# Minibinder variants against a proteasome beta subunit

This site on the eukaryotic proteasome subunit beta poses a mixed chemical problem. An exposed strand edge offers backbone hydrogen bonds, while the side chains around it put nonpolar surface close to charges of both signs. A binder has to displace water from this patch without leaving polar groups unpaired.

Target sequence: MDNTIQRLKAGEVNLGTSIMAVAYEGGVVIGADSRTTTGAYIANRVTDKLTHISDRIYCCRSGSAADTQAVADAVTHHLSLFSVLHGQPDVSTAAQLFSQIVYSNKEQLSAGIIVAGWDKHNGGSVYNVPLGGGVFKQPWAIGGSGSAYIYGYCDSNFRSGWNREQTLEFVKNALSLAMRRDGSSGGTIRMAAIDEEGVERHFVPGDKLPELAEKIC

Starting minibinder, 92 residues: DARRRLREKGERANRKLAAELNKRPGFARDEKLRRALEEALEVGNPDDAWNALVEAHERYGIGPDDLSLRLWFYEDENGKRKVAMEFVPRSR

Backbone model:
Amino acid sequence: MDNTIQRLKAGEVNLGTSIMAVAYEGGVVIGADSRTTTGAYIANRVTDKLTHISDRIYCCRSGSAADTQAVADAVTHHLSLFSVLHGQPDVSTAAQLFSQIVYSNKEQLSAGIIVAGWDKHNGGSVYNVPLGGGVFKQPWAIGGSGSAYIYGYCDSNFRSGWNREQTLEFVKNALSLAMRRDGSSGGTIRMAAIDEEGVERHFVPGDKLPELAEKIC
Amino acid sequence: DARRRLREKGERANRKLAAELNKRPGFARDEKLRRALEEALEVGNPDDAWNALVEAHERYGIGPDDLSLRLWFYEDENGKRKVAMEFVPRSR
């Protein structure tokens, strides 16, 4: 919590990062690399950038580790109270709450967030909440410094109609490519597949990252 | 009833997970990590539980290289929410 919060400061933990989420028929996959930094120093090589928000809603975070955790904690707390009164929240509800907090505090926060999950009204959905607020529903979203290296890959290779396994493979390959190119990204891949049946968490150690991510589309 | 069946399933899954983990002597002797996992499952914190298991995997070689787990929530006999975890067969 820092009154000069426009940008990350020396010593502040930077998430990094390569994050993404992809909607498919029946669910979503959300994924991230695992590296965090303070300045040029790698602070953690195995950070979990996927954050549980409610039973079928996760987010992935970029920007300040402290800022994004504080926002995620606030949203999680609100939705736990919300669910007591109103039942399980829609993904859009979570995304709007993230956006409200980020927008209302945009002068003090460094936070870019992708919100993804499943609800009975809309199935799987992905919402991008960029730095400064706003809410954008998208079939897929990428974020963080590593995203610069995979826009073309994702545009060229994304196909609607994938199943869960195809979507997991796509996210793994895209993140692997970003991690090879972006010095702020690295380590391991964590993914979550979220659908009506529940949440499956996946961990891919760094020495098992696919080589296929090197192919140019 | 449905609530009781879900509780029994969750408790069984967590006992099975703990039994599998404690077969590894390194994990069994790592009191700090073991306690962290147990506490996370007890308070219903899925991120802490998942990350404790990833650490056990990395330190002691528990589970397959591509670690995959199913997570869900249940209520104990007092109505407290808890998290359950179980290994998922590898998808190839």

The binder's first strand pairs with the target's backbone at V199, R201 and F203, and its fourth helix lies alongside, reaching from target H52 to F203. All structures and outcomes here are computed, with none measured by experiment. Each candidate makes one substitution in the reference, meaning the best design so far.

## W50E

W50E, in the binder's fourth helix, ranks far below the starting design. W50 lies against target R201, H202 and F203, whereas the glutamate variant cannot be docked with confidence. The broad indole probably supplies packing that a carboxylate cannot replace, even with an arginine nearby.

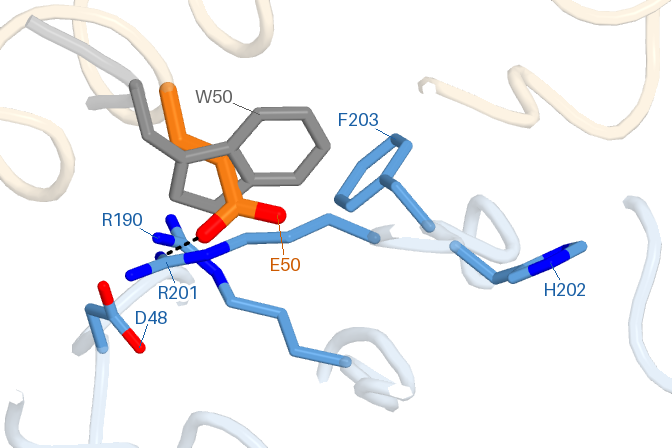
W50E, with the old side chain in gray, the new one in orange, and target residues including R201, H202 and F203 in blue. The close-ups each come from a single predicted structure, whose polar contacts are dashed; only those that persist from model to model count as bonds in the text.

## D47Q

D47Q, in the same helix, is a poorer predicted binder. D47 forms a salt bridge with target R201, rests on H52 and hydrogen-bonds to its backbone, although it also sits near the like charge of target D48. Glutamine leaves the binding geometry uncertain, which suggests that the attraction to R201 outweighs that repulsion.

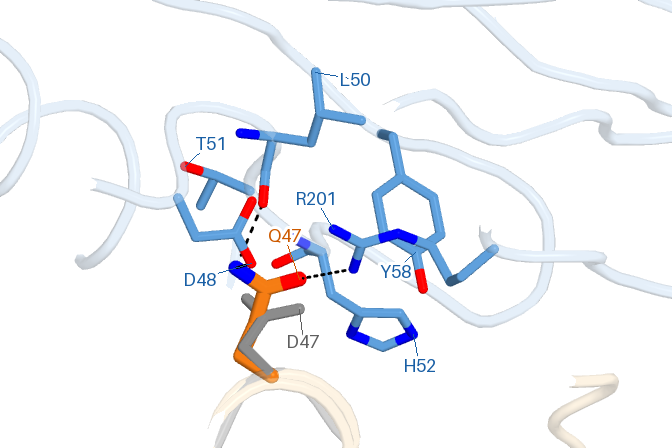
D47Q among target residues including D48, H52, Y58 and R201.

## L69R

L69R, in the binder's first strand, comes out ahead in the prediction and becomes the reference. Leucine and arginine make the same backbone hydrogen bond with target R201. Elsewhere, binder D47 gains a hydrogen bond to target Y58, binder S68 loses its bond to target H202, and binder R70 approaches the like charge of target R164. These mixed, indirect changes do not clearly explain the gain.

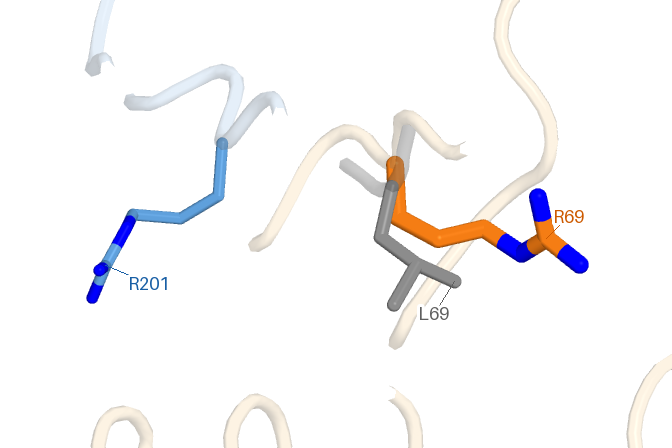
L69R beside target R201.

## L71F

With L71F, further along that strand, the candidate falls far behind the reference. L71 pairs with the backbone of target V199 and leans on R201. Phenylalanine keeps both interactions and adds packing against V199, so the contacts leave the loss unexplained.

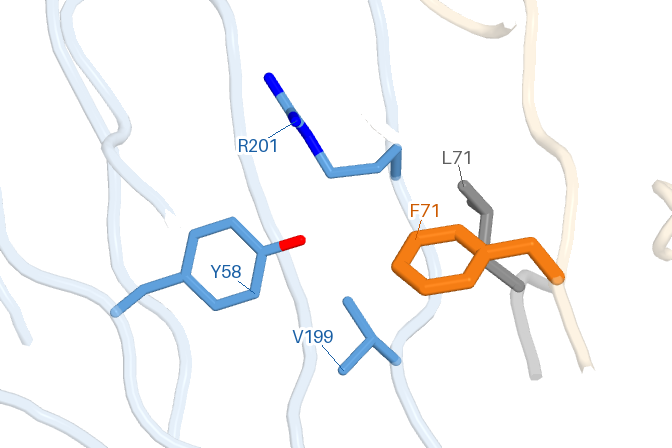
L71F with target Y58, V199 and R201.

## L71S

L71S ranks far lower than the reference. Serine is too short to reproduce leucine's contact with target R201, and the complex has no dependable predicted arrangement. A small polar residue may give this part of the strand too little nonpolar support.

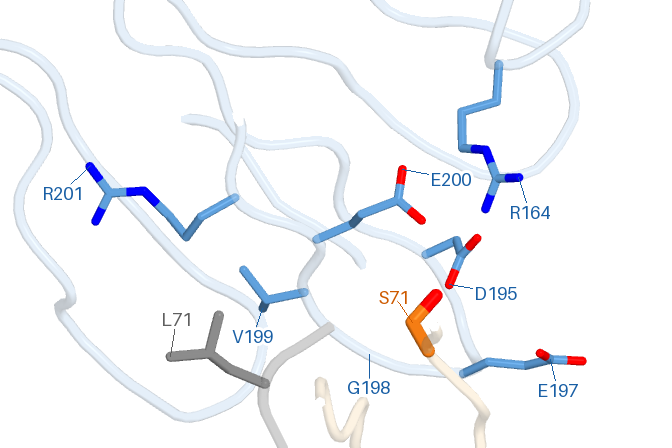
L71S overlaid on the reference pose, near target V199, E200 and R201.

## V54E

Substituting V54E in the fourth helix gives a much poorer predicted binder. Valine sits against target F203, and with glutamate the binder's placement becomes unreliable. The likely cost is putting a charge that prefers water against a nonpolar ring.

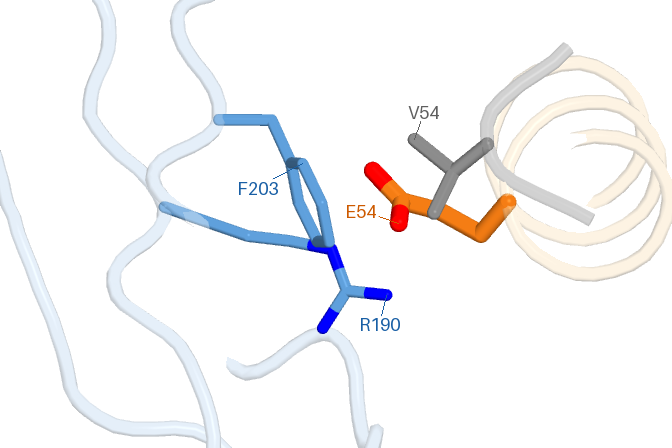
V54E with target R190 and F203.

## W50D

W50D comes out far behind in the prediction. No trustworthy model of the complex emerges once the tryptophan covering target R201 through F203 is gone. Aspartate and glutamate fare alike here, consistent with a need for broad nonpolar surface, although the lost ring and the added charge cannot be separated as causes.

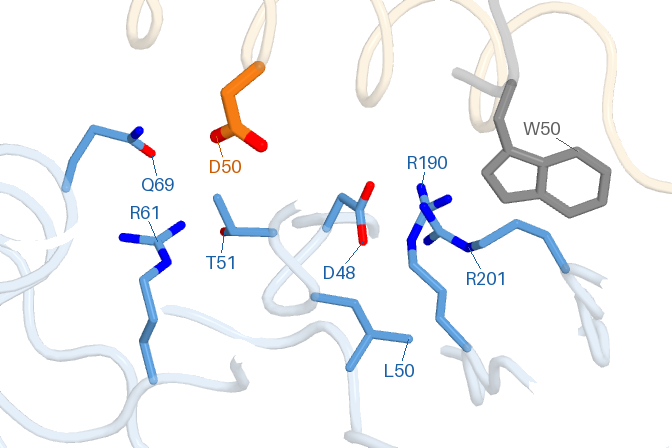
W50D overlaid on the reference pose, with target residues including D48, R190 and R201.

## L71W

The L71W candidate ranks far below the reference, which still carries L69R alone. Leucine's backbone bond to target V199 and its contact with R201 give way to an unresolved binding mode, leaving no reliable contacts from which to read a cause.

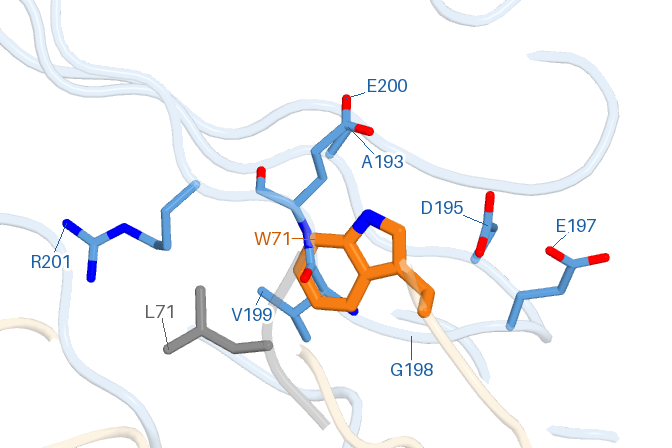
L71W overlaid on the reference pose, near target V199, E200 and R201.

## L67G

L67G, in the first strand, is a much poorer predicted binder. L67 engages target F203 through both a backbone hydrogen bond and side-chain packing, while the glycine variant finds no convincing position on the target. Losing the nonpolar side chain is the probable cause, and glycine's flexibility may also loosen the strand.

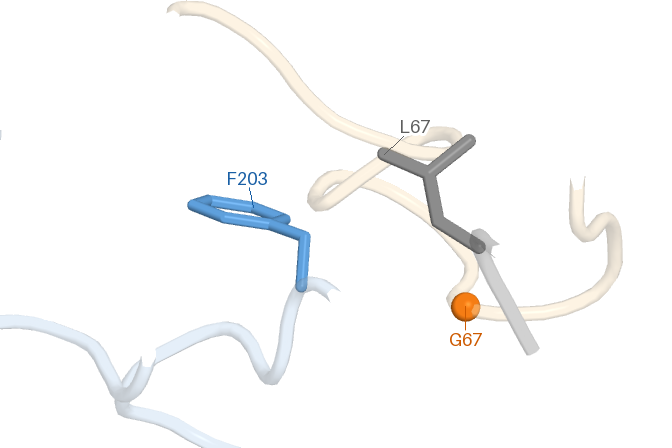
L67G overlaid on the reference pose, beside target F203.

## D66E

D66E, in the loop before the first strand, ranks higher and joins L69R in the reference. D66 has no consistent partner on the target, but E66 forms a salt bridge with target K172 and lies against V204. Since the charge is unchanged, the extra methylene probably helps by supplying reach and a little packing surface.

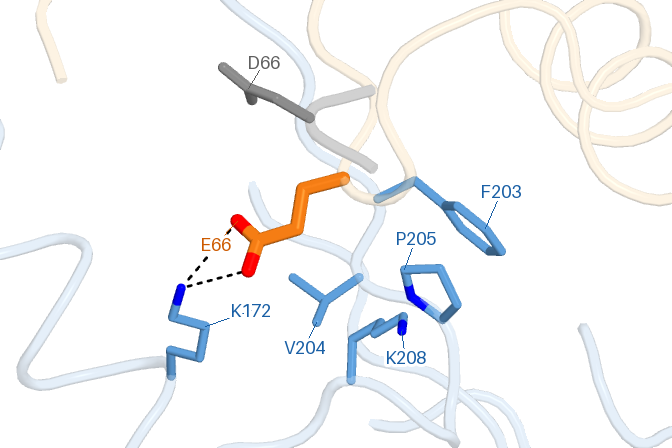
D66E with target residues including K172, V204 and K208.

## R69A

R69A gives a better predicted binder, so the reference now carries A69 with E66. The backbone hydrogen bond to target R201 persists, and no new contact accounts for the gain. Alanine outranks arginine, which outranks leucine in the earlier background, so a long side chain appears unnecessary at this position.

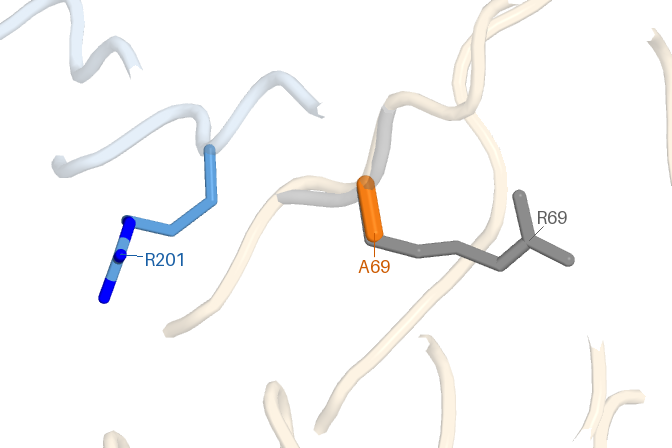
R69A beside target R201.

## P46I

P46I, in the fourth helix, ranks about level with the reference and is not kept. Proline and isoleucine both rest against target H52, suggesting that either nonpolar side chain can provide this contact.

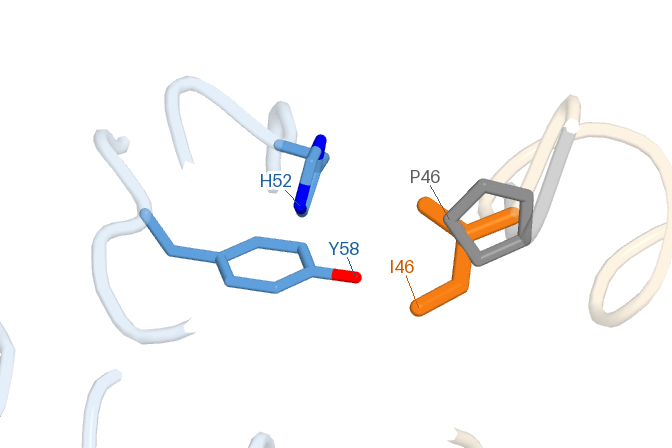
P46I with target H52 and Y58.

## V43E

V43E, in the binder's third helix, leaves the ranking essentially unchanged, and V43 stays. Neither residue makes lasting contact with the target. That probably explains why the same valine-to-glutamate change is tolerated here and costly at binder position 54.

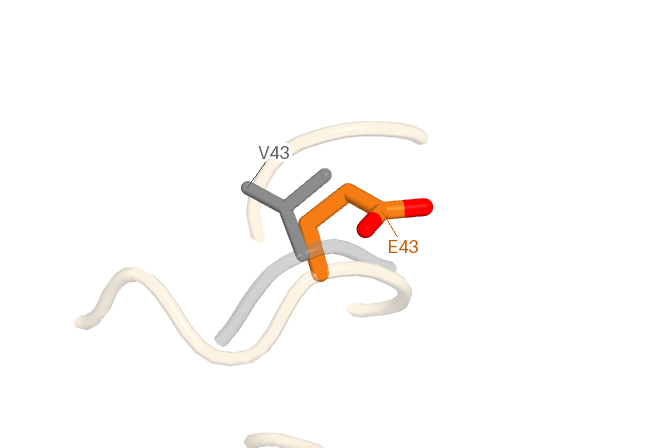
V43E, with no target residue close enough to be drawn.

## L67D

L67D puts the candidate far behind in the prediction. Aspartate keeps the backbone bond to target F203 but loses leucine's packing against it, and the binder shifts. The hydrogen bonds from binder D47 to target Y58 and from binder N51 to target D48 disappear, as does the packing of binder D65 against target K208. Together with L67G, this suggests that the leucine side chain helps position the wider interface.

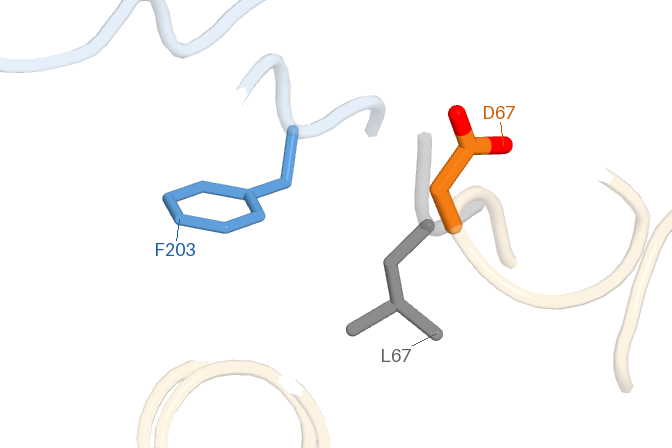
L67D beside target F203.

## F73H

F73H, in the first strand, comes out about even and is not carried forward. F73 lies against target H52 and D55, whereas histidine only grazes D55. The phenylalanine's packing therefore seems to contribute little.

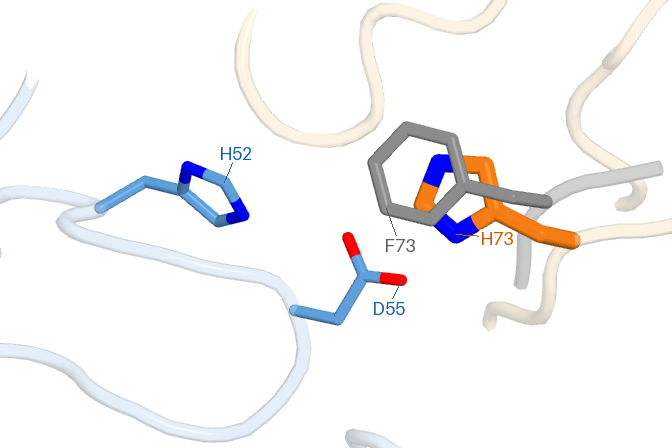
F73H with target H52 and D55.

## L71V

With L71V the ranking is about the same, and the reference keeps leucine. Valine preserves the backbone bond to target V199 but loses the contact with R201, while binder S68 regains its hydrogen bond to target H202. Packing on R201 thus appears dispensable at this position. Valine may fare better than serine because it is nonpolar and favors strand geometry.

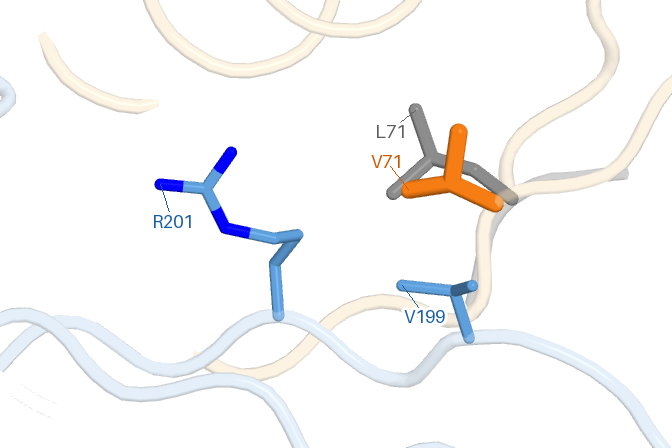
L71V with target V199 and R201.

## L71W with E66 and A69

On the current reference, L71W ranks about level and is not adopted. Tryptophan keeps the backbone bond to target V199, trades leucine's R201 contact for packing against H52, Y58 and V199, and hydrogen-bonds to Y58. Binder R81 loses its salt bridge with target D55, which may offset those gains.

The same substitution ranks far lower in the background with D66 and R69. Its effect seems to depend on context, but both positions differ, so neither can be singled out.

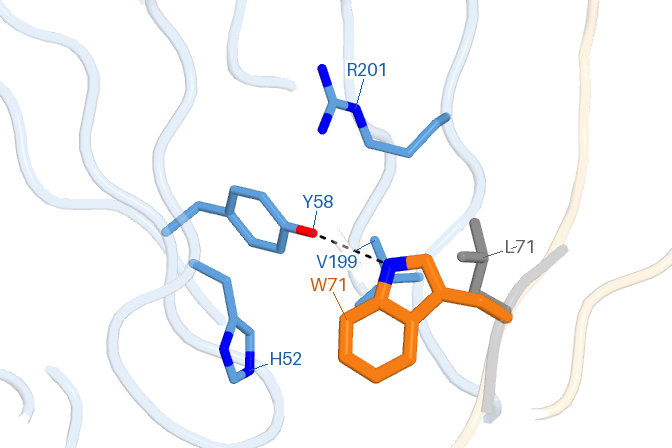
L71W with target H52, Y58, V199 and R201.

## D66E+L69A

The best design overall is D66E+L69A, with position 69 reaching alanine by way of arginine. It is a far better predicted binder than the start, and its interface is modelled with confidence.

Final sequence: DARRRLREKGERANRKLAAELNKRPGFARDEKLRRALEEALEVGNPDDAWNALVEAHERYGIGPDELSARLWFYEDENGKRKVAMEFVPRSR

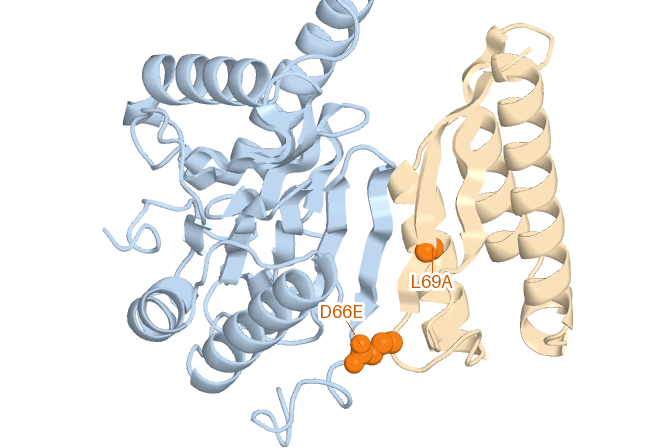
The whole final complex, with the target in pale blue, the binder in pale orange, and the side chains of E66 and A69 as orange spheres.

## What this target wants from a binder

The predictions favor a binder strand whose positions 67, 69 and 71 pair with the backbone of target F203, R201 and V199. They also favor nonpolar cover for target F203, supplied by binder W50, V54 and L67. An acidic residue at any of those three positions ranks far lower, as does glycine at 67.

Acidic side chains are favored where they reach a basic partner. Aspartate at binder position 47 meets target R201 and is preferred to glutamine, while glutamate at 66 reaches target K172 and is preferred to the shorter aspartate.

Along the binder strand, alanine is the best residue tried at 69. Leucine or valine suits 71, where the predictions argue against serine and phenylalanine and accept tryptophan in only one background. Positions 43, 46 and 73 each tolerate the substitution tried, without a predicted gain.